# Mutating a nanobody against propionate CoA-transferase

The target is a bacterial propionate CoA-transferase.

Target sequence: MASPHQFSYFQAGGFDCSLLSFLEIGQDGSVNVSRLAATPHRTAGAGGFVDITSRAKRIIFSGNFNAGAKMHIENGKLVIDKEGKIAKIVPQVSQVSFSGRKAAQTGQDITYVTERCVMKLLEGQLTVTEIAPGIDLQRDIIAQASGALHVAPNLKTMDAVLFHDSPMGLKL

Starting nanobody, numbered sequentially like the target: QVQLQESGGGLVQPGGSLRLSCAASGTDSKLESPGWYRQAPGKERELVASISSDGKITYAESVEGRFTISRDNVKNTLYLQMNSLKPEDTAMYYCRDAYRNSWGQGTQVTVSS

This is the structural model for those sequences.
């Protein structure tokens, strides 16, 4: 029996908000959470990944922007020391665990959070709405996503306090 | 933050018309990526029409040719002109600003003979 710790945390919030990891995010907002995490299983006596994501009012996918990057925090800013070579924001996910197309159809409230940026699904398109302090939009975000990203008209900077404690510490 | 208020719903006979309005108010009330959604009893909420940040308009296949979305940027108001209404159009209609993920309370449209 698989350990459902991640799913139990989210279900304890009564399906109002679900916090999930991702392996890949596609330009249509679809998510591959992982091959193992995509298998339905029991959590807190009910549901699985499909049940949680189908019923949640708000979903937050969090994870690293890519794999293999080296970075540090300096004076409240994120600095990329060595760029990662394995993209996780891609034109099309290799396996669909969560359908961005269905989410767009129903107007589901989804936020995608990485250490570099916050993204939303707007009109069926994955769209950057915030960037980390110290991050260059074109060099560090757009160029690293193979055309998968649009940019919001009112692009914001992520709260700098998040970059004194941990790049992955952003919670809602 | 933006607050959204729908109006213009009501009871109408098949083939009739209604015009829905969605007034935006609050700090920085300019609508960004606005749209209309609807939810009939027992059904999932569905997109009806939207305007992207670059002005592209998208319609659900079921309403294309019958409904027209428009906006007035001076009044910060989103509109939905609904013509040739059918009983299948009966639903609660919601205004949304997708960028801010803000929703109105909804206005009921009932198409019935």
């Amino acid at each position: 029996m698989a350990s459902p710790h991640q799913f139990s945390y989210f279900q304890a919030g009564g399906f109002d908000c679900s916090l999930l990891s991702f392996l890949e995010i596609g330009q249509d907002g679809s998510v591959n959470v992982s091959r193992l995490a995509a298998t339905p299983h029991r959590t807190a006596g009910a549901g699985g990944f499909v049940d949680i994501t189908s019923r949640a009012k708000r979903i937050i996918f969090s994870g690293n922007f890519n794999a293999g990057a080296k970075m540090h925090i300096e004076n409240g800013k994120l600095v990329i020391d060595k760029e990662g070579k394995i993209a996780k924001i891609v034109p099309q996910v290799s396996q669909v665990s969560f359908s961005g197309r269905k989410a767009a159809q129903t107007g589901q409230d989804i936020t995608y959070v990485t250490e570099r940026c916050v993204m939303k699904l707007l009109e069926g398109q994955l769209t950057v709405t915030e960037i980390a302090p110290g991050i260059d939009l074109q060099r560090d975000i757009i160029a690293q996503a193979s055309g998968a990203l649009h940019v919001a008209p009112n692009l914001k900077t992520m709260d700098a306090v998040l970059f004194h404690d941990s790049p992955m510490g952003l919670k809602l | 933050q933006v607050q959204l208020q729908e109006s213009g719903g009501g009871l109408v006979q098949p083939g009739g018309s209604l015009r829905l309005s969605c007034a935006a108010s609050g700090t920085d009330s300019k609508l960004e990526s606005p749209g209309w959604y609807r939810q009939a009893p027992g059904k999932e909420r569905e997109l009806v029409a939207s305007i992207s940040s670059d002005g592209k308009i998208t319609y659900a296949e079921s309403v294309e040719g019958r409904f027209t979305i428009s906006r007035d940027n001076v009044k910060n108001t989103l509109y939905l002109q609904m013509n040739s209404l059918k009983p299948e159009d009966t639903a609660m209609y919601y205004c949304r600003d997708a960028y801010r993920n803000s929703w109105g309370q909804g206005t009921q449209v009932t198409v019935s003979s």

All structures and binding changes here come from computation, and none has been checked by experiment.

## Step 1: P34T and D54S

Neither P34 in the nanobody's CDR1 nor D54 in CDR2 has a steady target contact. Can replacing them matter?

Prediction: Binding improves, and this variant becomes the incumbent. T34 only grazes target E123, S54 makes no steady contact, and nanobody E44 now rests against target T106. These small changes leave the gain largely unexplained.

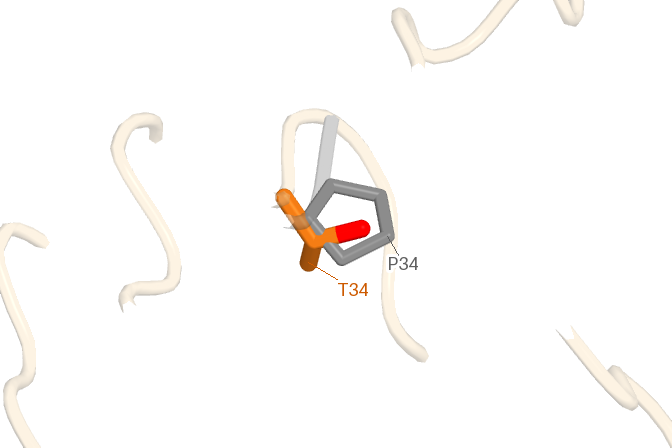
P34T, with the old side chain gray and the new orange; target residues, blue elsewhere, are too distant to draw. These views use one predicted model apiece and draw its polar contacts as dashes; the text counts only contacts that most of the models share.

## Step 2: S50Y, R96Y and A98V

Nanobody S50 brushes target E123, R96 hydrogen-bonds to target G107's backbone, and A98 skims target K120 and L122. What do these three replacements do?

Prediction: The variant scores far below the incumbent, with no reliable binding arrangement. Crowding or the lost arginine could be responsible.

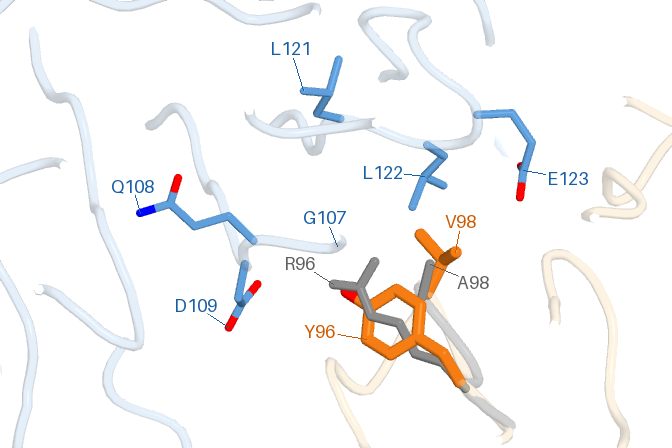
A98V and R96Y on the incumbent's pose, near target G107, L122 and E123.

## Step 3: I51P, Y99F and N101D

Nanobody I51 grazes target E123. In CDR3, Y99 contacts target T129 and N154's backbone, while N101 hydrogen-bonds to target D109. How does this trio fare?

Prediction: Binding is greatly reduced, and the nanobody's placement is uncertain. D101 may repel target D109, though proline's rigidity or the missing tyrosine hydroxyl could also matter.

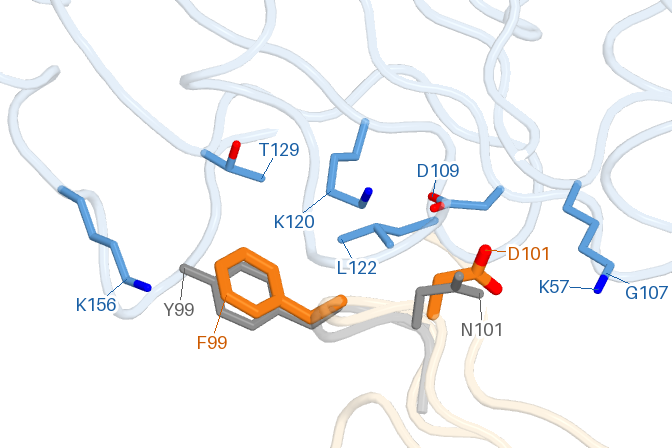
Y99F and N101D on the incumbent's pose, near target D109, L122 and T129.

## Step 4: S33G

Nanobody S33 hydrogen-bonds to target E123. What happens without its side chain?

Prediction: Affinity is lower. G33 hardly reaches E123, and nanobody Y99 trades its bond to target N154 for contact with L122. Glycine may also loosen CDR1.

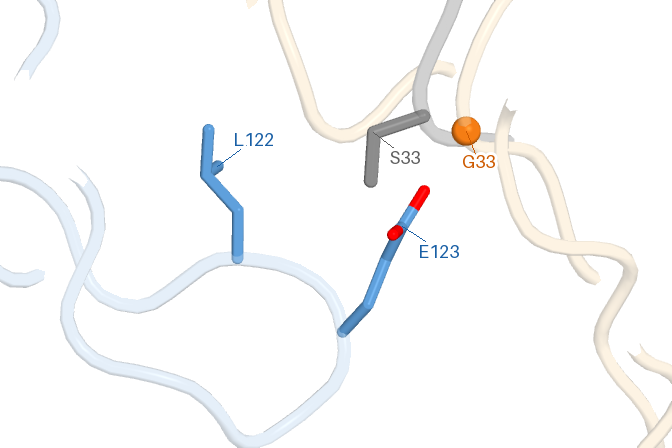
S33G beside target L122 and E123.

## Step 5: S33G, A98P and Y99D

Nanobody S33 bonds to target E123, A98 skims target K120 and L122, and Y99 contacts target T129 and N154. What if all three change?

Prediction: Binding is severely impaired, and no dependable complex emerges. Beyond S33G's cost, proline may distort CDR3, and aspartate lacks tyrosine's broad packing surface.

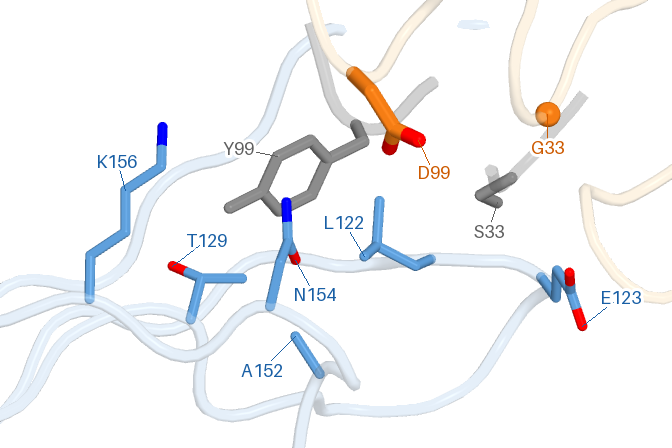
Y99D and S33G near target L122, E123, T129 and N154.

## Step 6: S33Q and S53W

Nanobody S33 bonds to target E123, and S53 lies against target P153. What does extra bulk do here?

Prediction: Binding is essentially unchanged, so the incumbent stays. Q33 meets target L122 and E123, while W53 covers target L122, T127, A152 and P153. The added packing may be offset by the lost hydrogen bonds from nanobody S33 and Y99.

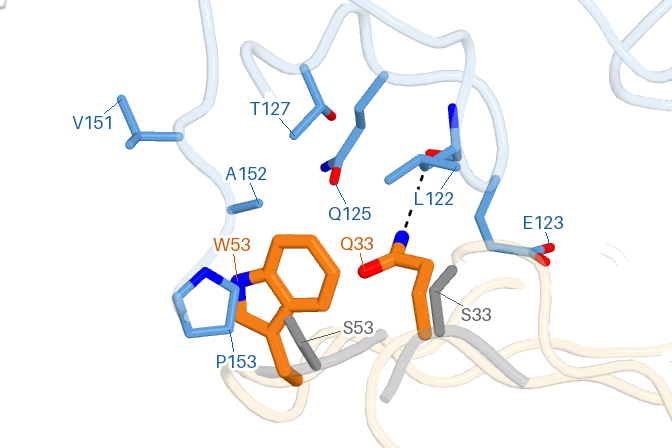
S53W and S33Q with target L122, E123, T127 and P153.

## Step 7: R96N and Y99K

Nanobody R96 engages target G107, and Y99 contacts target T129 and N154. How do asparagine and lysine compare?

Prediction: The variant falls far below the incumbent and has no trustworthy placement. Asparagine may be too short, or lysine a poor substitute for a ring.

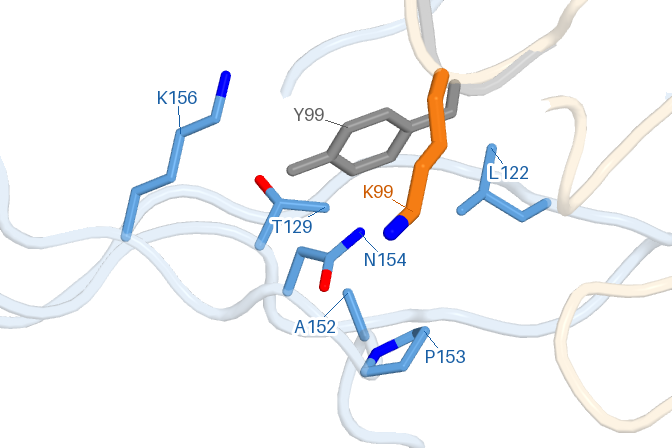
Y99K on the incumbent's pose, near target L122, T129 and N154.

## Step 8: K30R, S52A and K56R

Nanobody K30 and K56 lack steady contacts, while S52 sits against target E123. Do these conservative swaps register?

Prediction: Affinity is higher, and all three mutations enter the incumbent. A52 rests on target Q125, R56 grazes it, and R30 remains unengaged. Target E123 swaps its hydrogen bond from nanobody S33 to Y37 and now packs against S50. That rearrangement may help, but no single mutation can be credited.

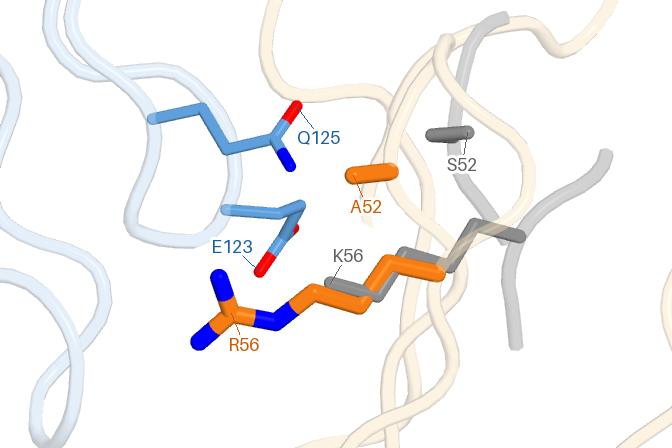
S52A and K56R near target E123 and Q125.

## Step 9: S50H

Nanobody S50 now packs against target E123. How does histidine do there?

Prediction: Binding is sharply reduced. H50 hydrogen-bonds to E123, but nanobody Y37 loses its own bond to that glutamate, and L47 loses packing against target Q105. The ring probably disturbs a fit suited to a small residue.

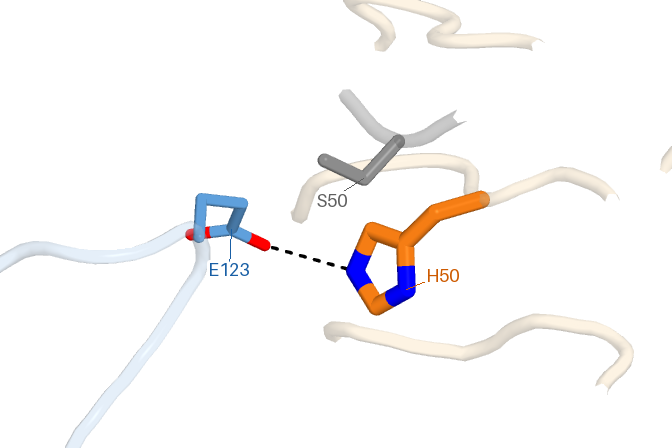
S50H beside target E123.

## Step 10: T34P

Nanobody T34 only brushes target E123. What does restoring proline do?

Prediction: Affinity is much lower. P34 has no steady contact, and nanobody Y37 and S50 lose their bond and packing with E123. Proline's constrained backbone may misalign its neighbors, which would also fit step 1.

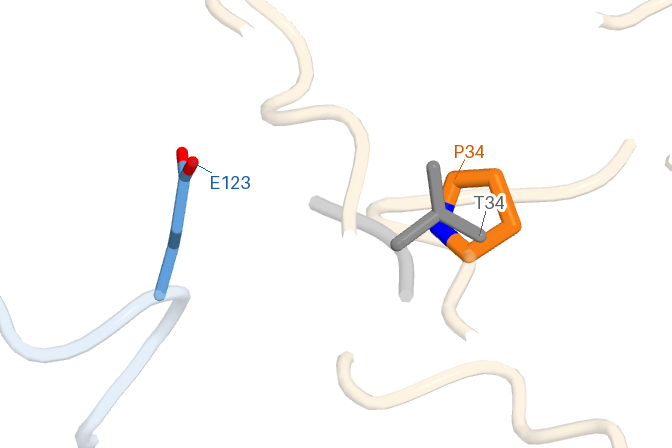
T34P near target E123.

## Step 11: E32D

Nanobody E32 lies against target P153. Does shortening it by one carbon matter?

Prediction: Binding improves, making this the incumbent. D32 keeps both the charge and the P153 contact, so its own contacts do not explain the gain.

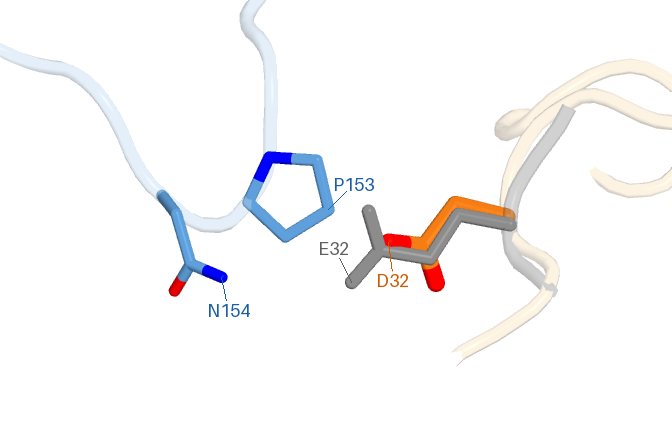
E32D near target P153 and N154.

## Step 12: R96Y, A98G and N101E

Nanobody R96 now engages target G107 and forms a salt bridge with E123. A98 packs against target L122 and E123, and N101 bonds to target D109. How does this rewritten CDR3 fare?

Prediction: It scores far below the incumbent, without a credible binding arrangement. Losing the salt bridge, removing alanine's methyl group and placing an acid beside D109 could each contribute.

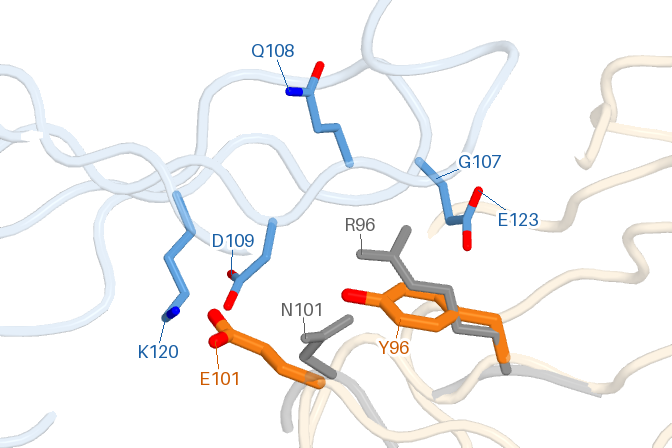
R96Y and N101E on the incumbent's pose, near target G107, D109 and E123.

## Step 13: S54T

Nanobody S54 now hydrogen-bonds to target Q125. What does an added methyl group change?

Prediction: Binding is about the same, and serine stays. T54 preserves the bond, presumably through its hydroxyl, while nanobody S33 loses contact with target L122.

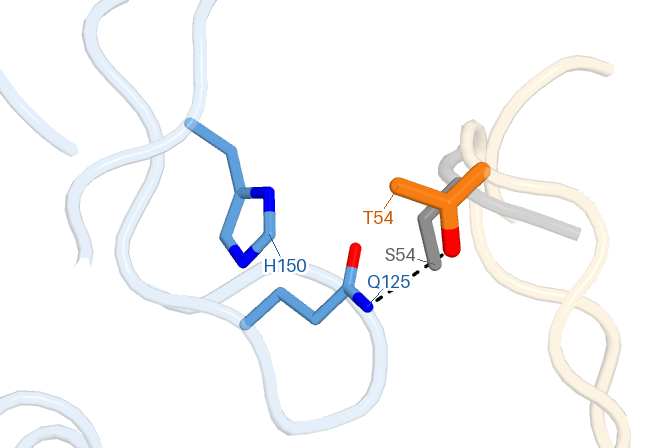
S54T near target Q125 and H150.

## Step 14: S33G, G35T and Y99R

Nanobody S33 packs against target L122, G35 grazes target E123, and Y99 lies across target L122 and T129. What follows from replacing them together?

Prediction: Binding is greatly impaired, and the complex is poorly defined. Both contacts with hydrophobic L122 may suffer, or threonine may crowd E123.

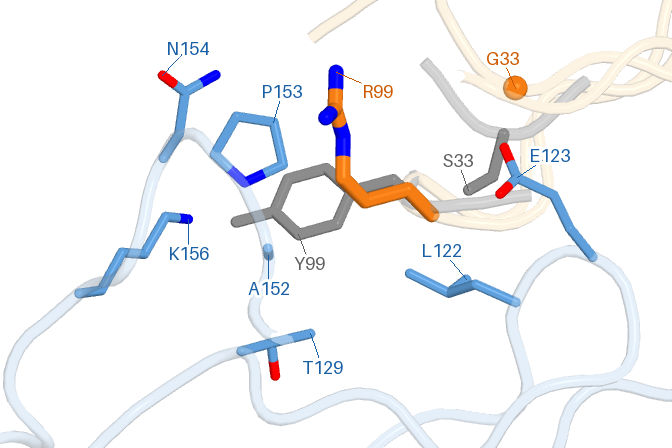
Y99R and S33G near target L122, E123 and T129.

## Step 15: S54Q and N101H

Nanobody S54 and N101 hydrogen-bond to target Q125 and D109, respectively. How do larger polar residues compare?

Prediction: Affinity is lower. Q54 merely brushes target P153, while H101 packs against target D109, I110 and K120. Both original bonds vanish, as does nanobody Y37's bond to target E123, which may outweigh the new contacts.

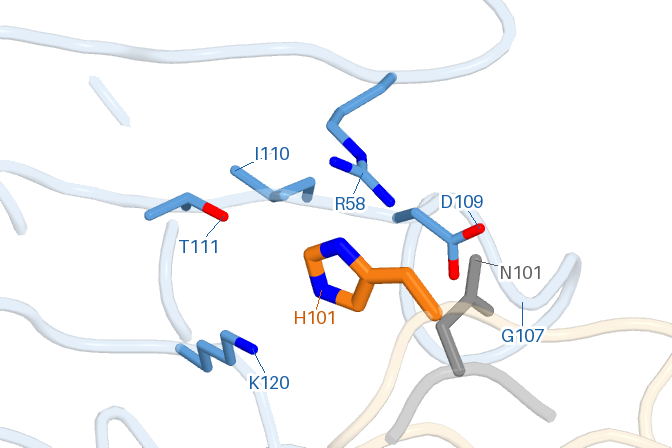
N101H near target D109, I110 and K120.

## Step 16: D32T and T34P

Nanobody D32 rests on target P153, and T34 skims target E123. What does this CDR1 pair do?

Prediction: Binding is heavily reduced. T32 only grazes target P153 and N154, P34 makes no steady contact, and nanobody Y37 releases target E123. Given step 10, proline alone might account for this.

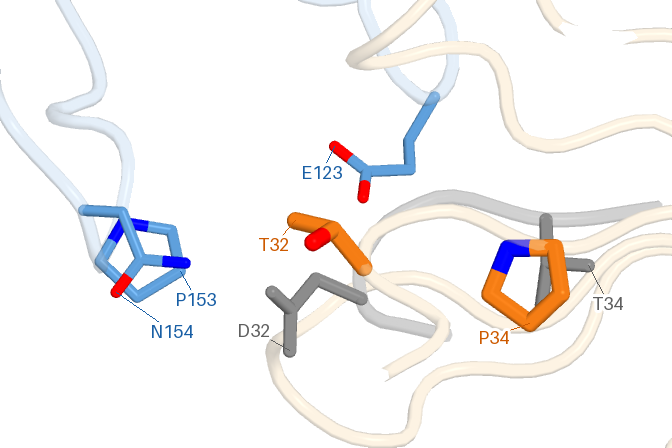
D32T and T34P near target E123, P153 and N154.

## Step 17: S33Y, T34Y and A52R

Nanobody S33 and A52 pack against target L122 and Q125, while T34 brushes target E123. What do three large side chains bring?

Prediction: The variant scores below the incumbent. Y33 spans target L122, E123 and P153, R52 meets E123, and Y34 finds no steady partner. Nanobody Y37 loses E123 and D32 loses P153, suggesting that the bulk displaces useful contacts.

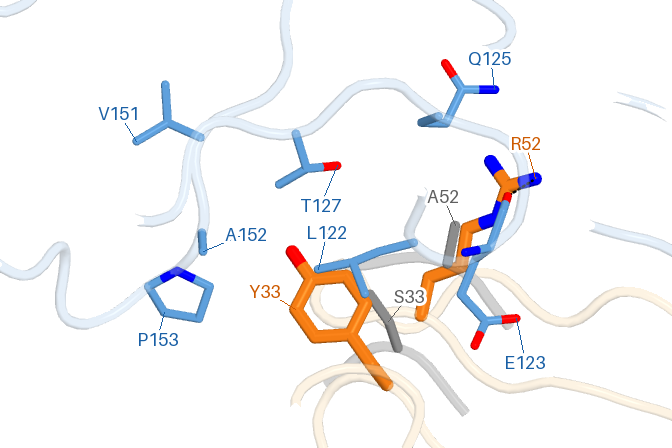
S33Y and A52R with target L122, E123, Q125 and P153.

## The final design

The best design comes from step 11 and carries K30R, E32D, P34T, S52A, D54S and K56R. Its predicted binding is far better than the starting nanobody's, with a confidently modelled interface.

Final sequence: QVQLQESGGGLVQPGGSLRLSCAASGTDSRLDSTGWYRQAPGKERELVASIASSGRITYAESVEGRFTISRDNVKNTLYLQMNSLKPEDTAMYYCRDAYRNSWGQGTQVTVSS

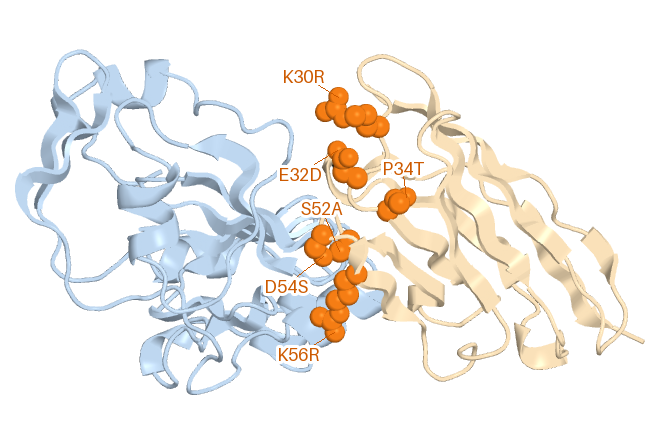
The final complex, with the target pale blue, the nanobody pale orange and mutated side chains as orange spheres.

## What this target wants

The predictions favor a snug setting for target E123: a hydrogen bond from nanobody Y37, a salt bridge from R96 and small neighbors at 50 and 98. Nearby, they favor threonine over proline at nanobody position 34, and aspartate over glutamate at 32, against target P153. Target Q125 suits a small nanobody residue at 52 and a short hydroxyl-bearing one at 54.

In CDR3, the models favor keeping aromatic Y99 against target L122 and T129, and neutral N101 bonded to target D109, although these positions were only changed in combinations. Nanobody D28 and R30 bond to target N154. The framework also contributes, untested by mutation: nanobody E44 pairs with target K102, while R45, L47 and W103 hold target Q105 through G107.

The predictions argue against nanobody P34, G33 and H50, and less conclusively against an acid facing target D109. Extra bulk brings no predicted gain here, even when it adds contacts.